User: The target is large ribosomal subunit protein eL27.

Target sequence: MGKFMKPGKVVLVLAGRYSGRKAVIVKNIDDGTSDRPYSHALVAGIDRYPRKVTAAMGKKKIAKRSKIKSFVKVYNYNHLMPTRYSVDIPLDKTVVNKDVFRDPALKRKARREAKVKFEERYKTGKNKWFFQKLRF

Starting nanobody binder, numbered sequentially along its chain: EVQLVESGGGLVQAGGSLRLFCAASGFTFRDAIDAWLRQAPGKRREWVALIDDDGDIYYAKSVKDRFTISRDNAKNTVSLQMNSLKPEDTAIYFCAKLYFRGGYLTLSWGQGTQVTVSS

The two are predicted to dock like this:
Amino acid sequence: MGKFMKPGKVVLVLAGRYSGRKAVIVKNIDDGTSDRPYSHALVAGIDRYPRKVTAAMGKKKIAKRSKIKSFVKVYNYNHLMPTRYSVDIPLDKTVVNKDVFRDPALKRKARREAKVKFEERYKTGKNKWFFQKLRF
Amino acid sequence: EVQLVESGGGLVQAGGSLRLFCAASGFTFRDAIDAWLRQAPGKRREWVALIDDDGDIYYAKSVKDRFTISRDNAKNTVSLQMNSLKPEDTAIYFCAKLYFRGGYLTLSWGQGTQVTVSS
Repeated sequence: MGKFMKPGKVVLVLAGRYSGRKAVIVKNIDDGTSDRPYSHALVAGIDRYPRKVTAAMGKKKIAKRSKIKSFVKVYNYNHLMPTRYSVDIPLDKTVVNKDVFRDPALKRKARREAKVKFEERYKTGKNKWFFQKLRF
Repeated sequence: EVQLVESGGGLVQAGGSLRLFCAASGFTFRDAIDAWLRQAPGKRREWVALIDDDGDIYYAKSVKDRFTISRDNAKNTVSLQMNSLKPEDTAIYFCAKLYFRGGYLTLSWGQGTQVTVSS
């Protein structure tokens, strides 16, 4: 079970508010904890995906379309469908961790960290498939 | 686009067994992930068994050692053997295929098959 839920793994959220969104594993907890006695993981994901941009667009339009809304959340493994893909987006683990859910201000900072790092990666053109909506 | 059709569901007594089948139309996806998901009434959808593109198999803890997933890439079919069934296993079961095509990560699943386990 937990062999494929490593940090950096891209997963698909199957349940809840963010169903259908892609996320990256930040921390896997294979054996559970006392308050969550099941395998679970902290993820950072994309709530609102960036819009397509072209070389013909002006700098201002590209910046506006490149914005990302992120989320951070803890999921039971059974609500995360793993993919074969990984990303190496460096999230600061002192900012993005499980303790942030105790304090709304810390949670906002964690979402901000994920947003900034996702937007930086998107602008490089790397990992394009991660920044595309799931196709049905 | 892949079309998936589930079959084999039904009513069974607790402790009994069922075998579910999933047929995919046409195209073989050797680098796909195949999964069985389920959704009980009023509950969230969850995966229960999964085969990745390397053939590694994973089970949800609640079904481990009772359910067996298998895949026949030549026939484009996936099956789920369900033994020692419990009332908690009552759900609509869906097969799903996650694959990368034309630059897009794509998820396909069927309409589902009902499994009801009576006590």

All structures and binding effects here are computed, not measured.

Does F100M give the target a stronger partner than the starting design?

Reply: Yes, F100M gives a much stronger predicted partner and is carried forward. In the binder's CDR3 loop, F100 rests against target W129, while methionine reaches both W129 and Y85. Binder L105 also meets target Y85, although two framework contacts drop away. A flexible, nonpolar chain probably fits these aromatic residues better than a rigid ring does.

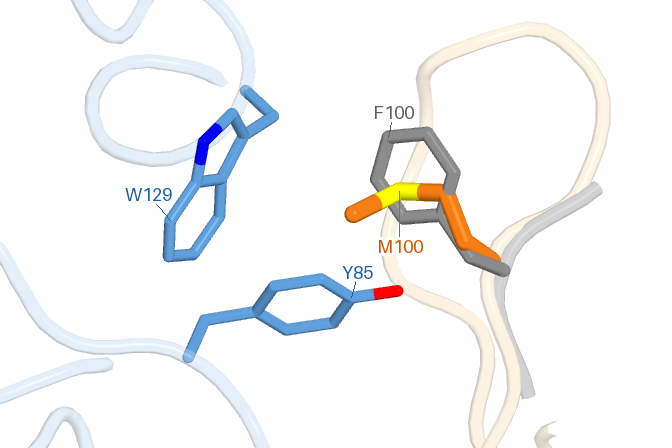
F100M beside target Y85 and W129, with the old side chain gray, the new one orange and target residues blue. Dashes in these pictures mark polar contacts in a single prediction; the discussion ignores those that don't recur across predictions.

User: Classify the effect of M100Q on binding as increased, decreased or unchanged.

Reply: Decreased, by a large predicted margin, so M100 stays. The variant cannot be placed reliably on the target, leaving its contacts unknown. Glutamine is about as long as methionine, but its polar amide may be a poor match for target Y85 and W129.

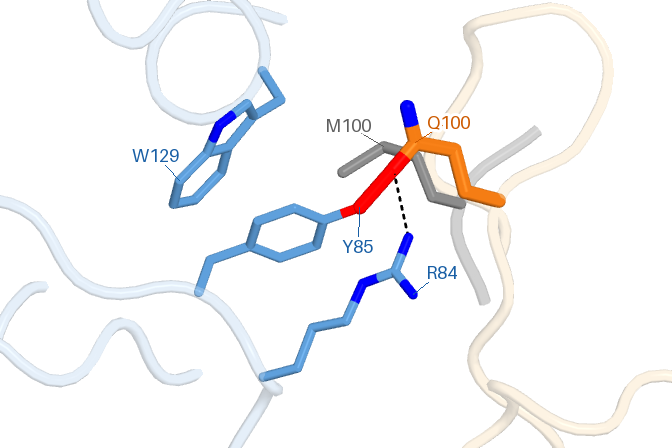
M100Q with target R84, Y85 and W129.

User: Does D31Y/D56W/G103S weaken the interaction?

Reply: Yes, it greatly weakens the modelled interaction and is dropped. In CDR1, D31 forms a salt bridge with target R84, which tyrosine only grazes. In CDR2, W56 adds a contact with target K3, while CDR3 position 103 stays at the fringe. The lost charge pair is a plausible cause, but the edits are not separated.

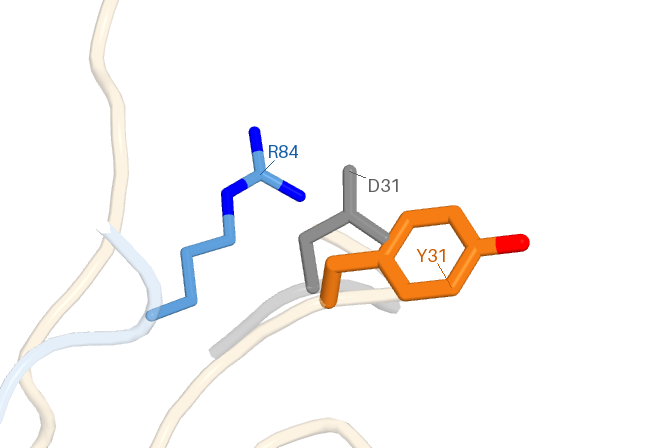
D31Y with target R84.

User: Does the D53P/R101D/T106I variant retain less affinity than the best design so far?

Reply: Yes, it is predicted to retain far less, so none of these edits is kept. Proline at CDR2 position 53 still touches target R84 but loses aspartate's salt bridge. In CDR3, position 101 has no stable contact either way, and isoleucine lies against target R135 as threonine does. Lost charge or a constrained backbone could matter, though no edit can be singled out.

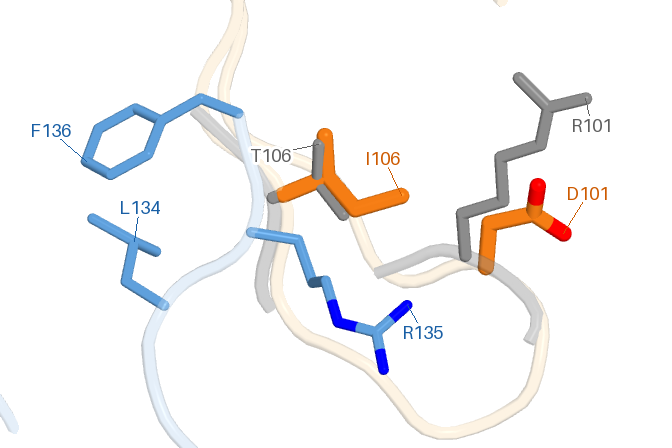
T106I and R101D with target L134, R135 and F136.

User: Does D53N/G103P/T106S make a stronger partner than the best design so far?

Reply: No, a much weaker one in the prediction, and it is set aside. No dependable arrangement of the complex emerges, so contacts cannot explain the result. Asparagine removes the charge that pairs with target R84, proline restricts CDR3, and serine trims the side chain next to target R135. Any of these might contribute.

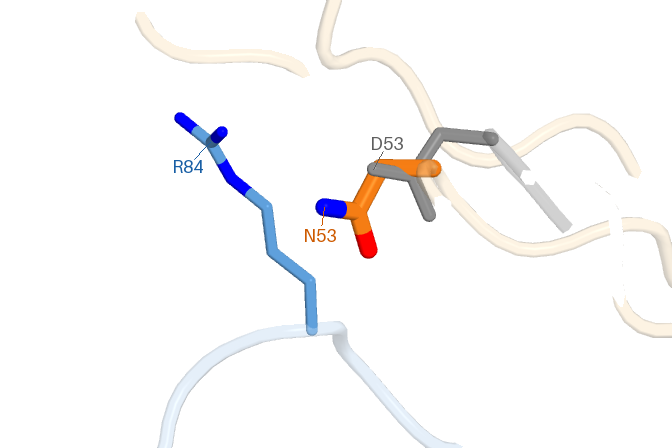
D53N with target R84.

User: Is binding increased, decreased or unchanged with D53E/D56N/R101D?

Reply: Predicted binding is increased, and all three edits join F100M in the best design so far. Binder E53 stays against target R84 without the salt bridge, N56 makes no lasting contact, and D101 just brushes target R135. Elsewhere, binder Y58 gains target M1 and binder L105 loses target Y85. These contacts do not readily explain the gain, but they show that a design can improve without the bridge at position 53.

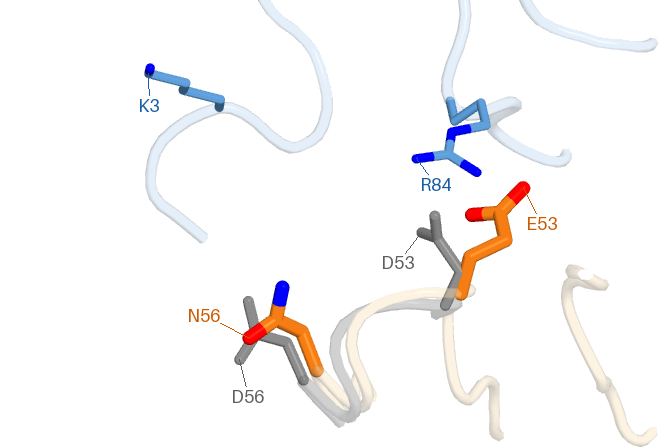
D53E and D56N with target K3 and R84.

User: Does T106I on its own weaken the interaction?

Reply: Yes, it weakens the computed interaction, so T106 remains. Both side chains lie against target R135, and binder E53 even gains a salt bridge to target R84, so the contacts offer no clear cause. Threonine's small, partly polar side chain may be a better neighbor for the charged R135.

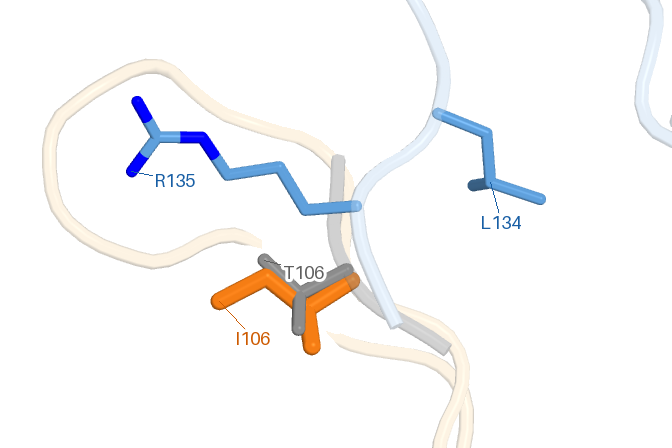
T106I with target L134 and R135.

User: Does the M100I variant hold less affinity than the best design so far?

Reply: Yes, its predicted affinity is far lower, and methionine is kept. Isoleucine still meets target Y85 but no longer reaches W129. It is shorter and branches near the backbone, which suggests that this site needs the shape and reach of methionine as well as its nonpolar character.

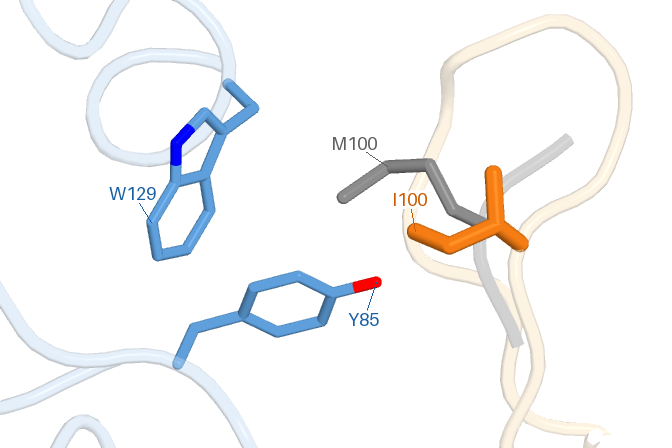
M100I with target Y85 and W129.

User: Would E53D/Y104L/L107M give the target a stronger partner?

Reply: No, a far weaker one is predicted, and the edits are discarded. Binder D53 restores the salt bridge to target R84, and L104 in CDR3 keeps tyrosine's contacts with target Q132 and R135. Further along CDR3, M107 keeps target L134 and the backbone hydrogen bond to R135, but loses leucine's contacts with M81 and F136. That thinner hydrophobic packing may be the cost, although L107M is not isolated.

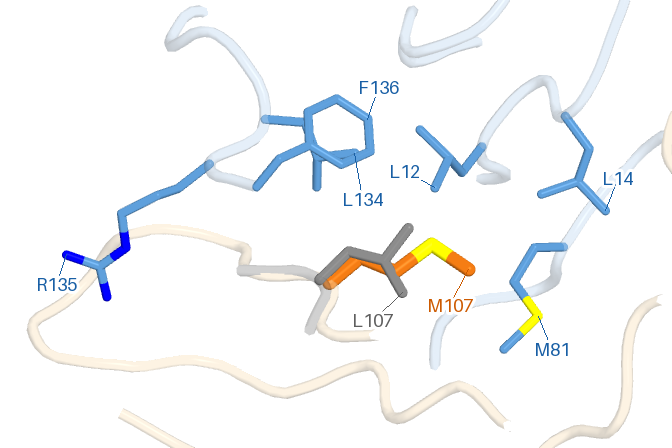
L107M with target L12, L14, M81, L134, R135 and F136.

User: How would you classify the effect of Y58R on binding?

Reply: Essentially unchanged in the prediction, so the best design so far keeps Y58. This CDR2 tyrosine touches target M1 and F4, whereas arginine touches only F4. Binder W47 shifts from target F4 to M1, and binder L107 loses target M81. The patch at the target's N-terminus seems to tolerate some rearrangement.

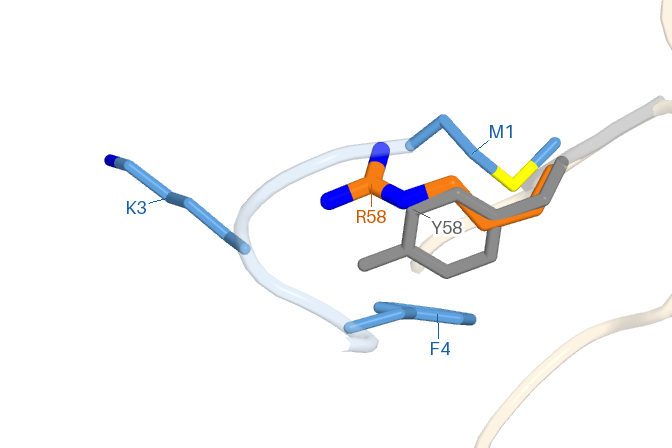
Y58R with target M1, K3 and F4.

User: Does I33F/G103D/Y104F weaken the interaction between binder and target?

Reply: Yes, the modelled interaction weakens sharply, and the variant is left behind. In CDR1, F33 adds target P82 to isoleucine's contact with T83. Binder D103 only skims target W129 and Q132, as glycine does, and binder F104 keeps target Q132 and R135. The contacts do not account for the drop. Crowding by the new ring or the loss of glycine's flexibility are possibilities.

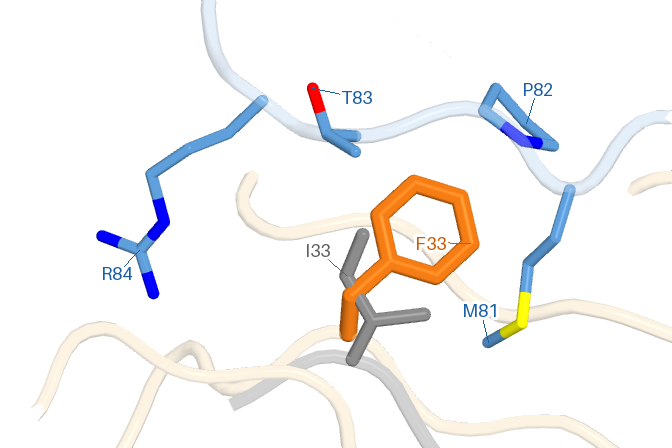
I33F with target M81, P82, T83 and R84.

User: Does the L105E variant retain less affinity for the target?

Reply: Yes, much less is expected, so L105 stays in CDR3. Glutamate keeps the contact with target L134 and the backbone bond to R135, and adds a salt bridge to K22 and a contact with Y85. However, binder M100 loses both target Y85 and W129, and binder L98 loses target M81. A charge here appears to disrupt nonpolar packing that is worth more than the new bridge.

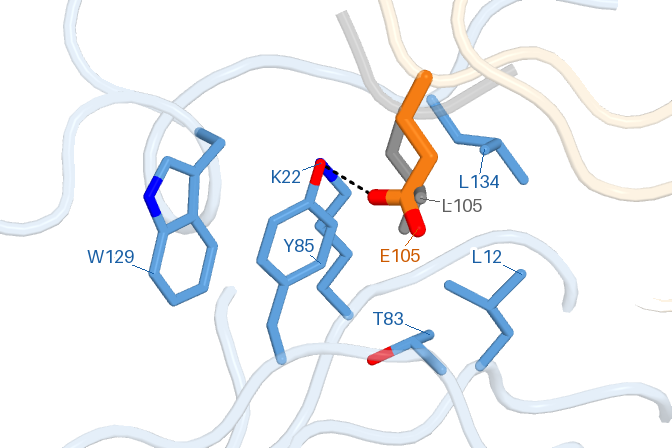
L105E with target L12, K22, T83, Y85, W129 and L134.

User: Does T106Q offer the target a stronger partner than the best design so far?

Reply: No, it is predicted to be a weaker one and is not adopted. Glutamine sits against target R135 just as threonine does, so the contacts leave the loss unexplained. Since both polar glutamine and nonpolar isoleucine fall short, threonine's compact size or its hydroxyl may matter more than polarity in general.

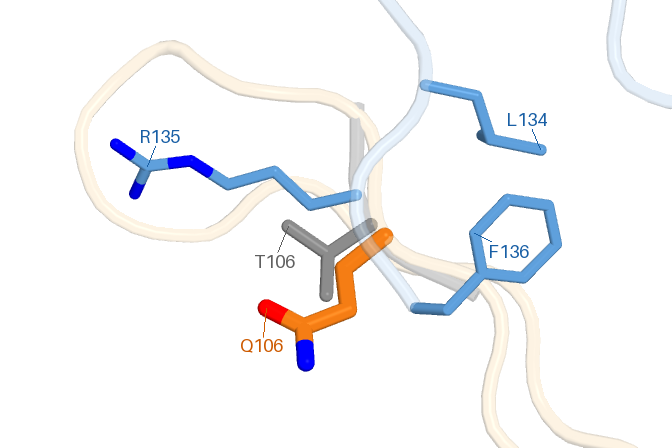
T106Q with target L134, R135 and F136.

User: Classify binding after M100L/G103D/T106Q as increased, decreased or unchanged.

Reply: Greatly decreased, as computed, so the best design so far stands. Binder L100 still touches target Y85 and W129, D103 remains peripheral, and Q106 now also meets target F136 and hydrogen bonds to its backbone. Meanwhile, binder Y58, L98 and L107 lose target M1, T83 and M81, respectively. T106Q is unfavorable alone, but the share of each edit here is unknown.

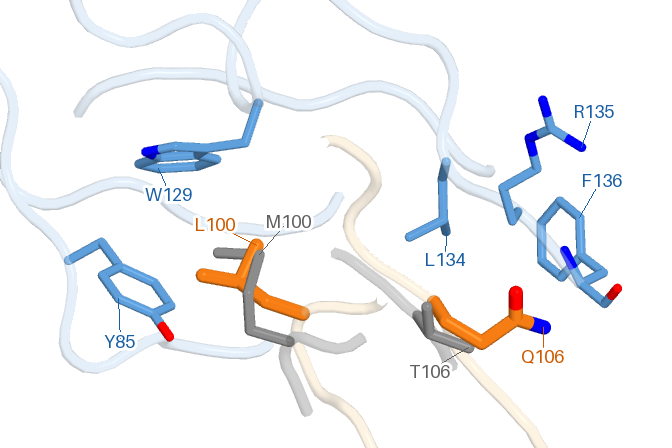
T106Q and M100L with target Y85, W129, L134, R135 and F136.

User: Is the interaction weakened by D31Y/G103P/L107F?

Reply: Yes, it is predicted to weaken greatly, and nothing is carried forward. Binder F107 adds target L12 and L14 to leucine's contacts, and the backbone of P103 hydrogen bonds to target Q132. Against that, Y31 loses the salt bridge to target R84, even as binder E53 gains one, and binder L98 loses target L12 and T83. Both variants containing D31Y fare poorly, which hints that the aspartate matters, but both also replace G103.

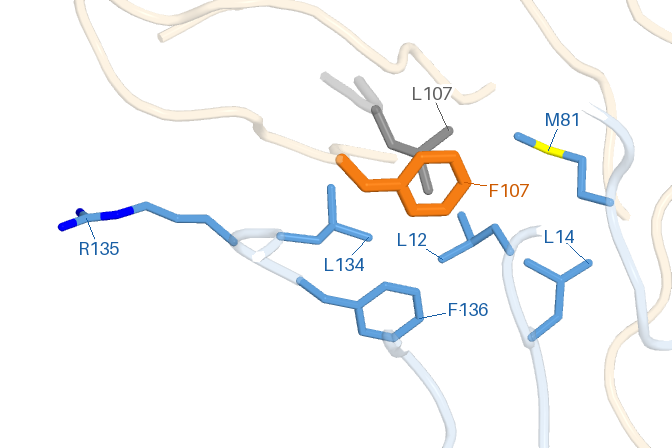
L107F with target L12, L14, M81, L134, R135 and F136.

User: Does the L98N variant retain less affinity than the best design so far?

Reply: No, it holds more predicted affinity, and L98N is kept. At this CDR3 position, asparagine preserves leucine's contacts with target L12, M81 and T83 and adds a hydrogen bond to the backbone of P82. Binder D31 and I33 also settle against target R84, and binder L37 against target L14. The gain plausibly comes from a similarly sized side chain that also satisfies a polar backbone group.

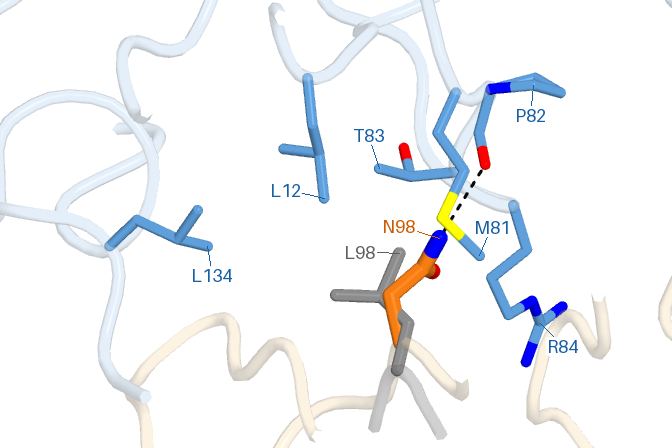
L98N with target L12, M81, P82, T83, R84 and L134.

User: Which design is best overall, and what does this target want from a binder?

Reply: The best carries D53E/D56N/L98N/F100M/R101D and is predicted to bind far better than the start, with a confidently modelled interface.

Its sequence: EVQLVESGGGLVQAGGSLRLFCAASGFTFRDAIDAWLRQAPGKRREWVALIDEDGNIYYAKSVKDRFTISRDNAKNTVSLQMNSLKPEDTAIYFCAKNYMDGGYLTLSWGQGTQVTVSS

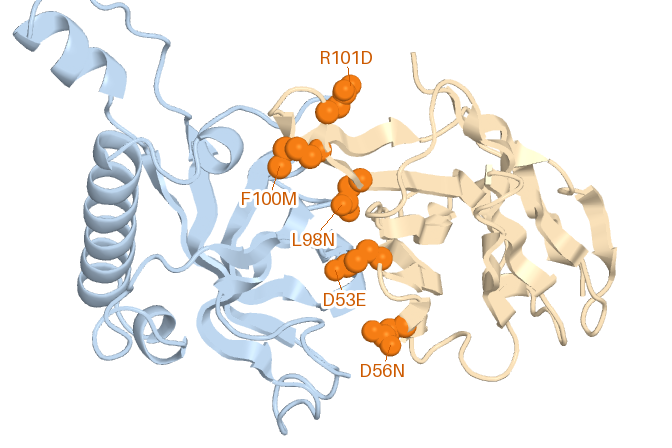
The whole final complex, with the target pale blue, the binder pale orange and side chains that differ from the start as orange spheres.

The predictions favor a closely fitted CDR3. That means flexible, nonpolar methionine at 100 against target Y85 and W129, asparagine at 98 bonding to the backbone of target P82, and compact threonine at 106. Leucines at 105 and 107 pair their backbones with target R135 and cover the hydrophobic surface around L134.

Outside CDR3, the favored design keeps acidic D31 paired with target R84, though the evidence comes from combined edits. Framework W47, never edited, hydrogen bonds to the backbone of target Y77, N78 and L80. Binder position 58 accepts tyrosine or arginine.

The predictions argue against a negative charge at binder position 105, against phenylalanine, glutamine or isoleucine at 100, and against larger side chains at 106. Replacing G103 or L107 also warrants caution, although neither is changed alone. An added contact or salt bridge seems to help little when it disturbs the packing CDR3 already has.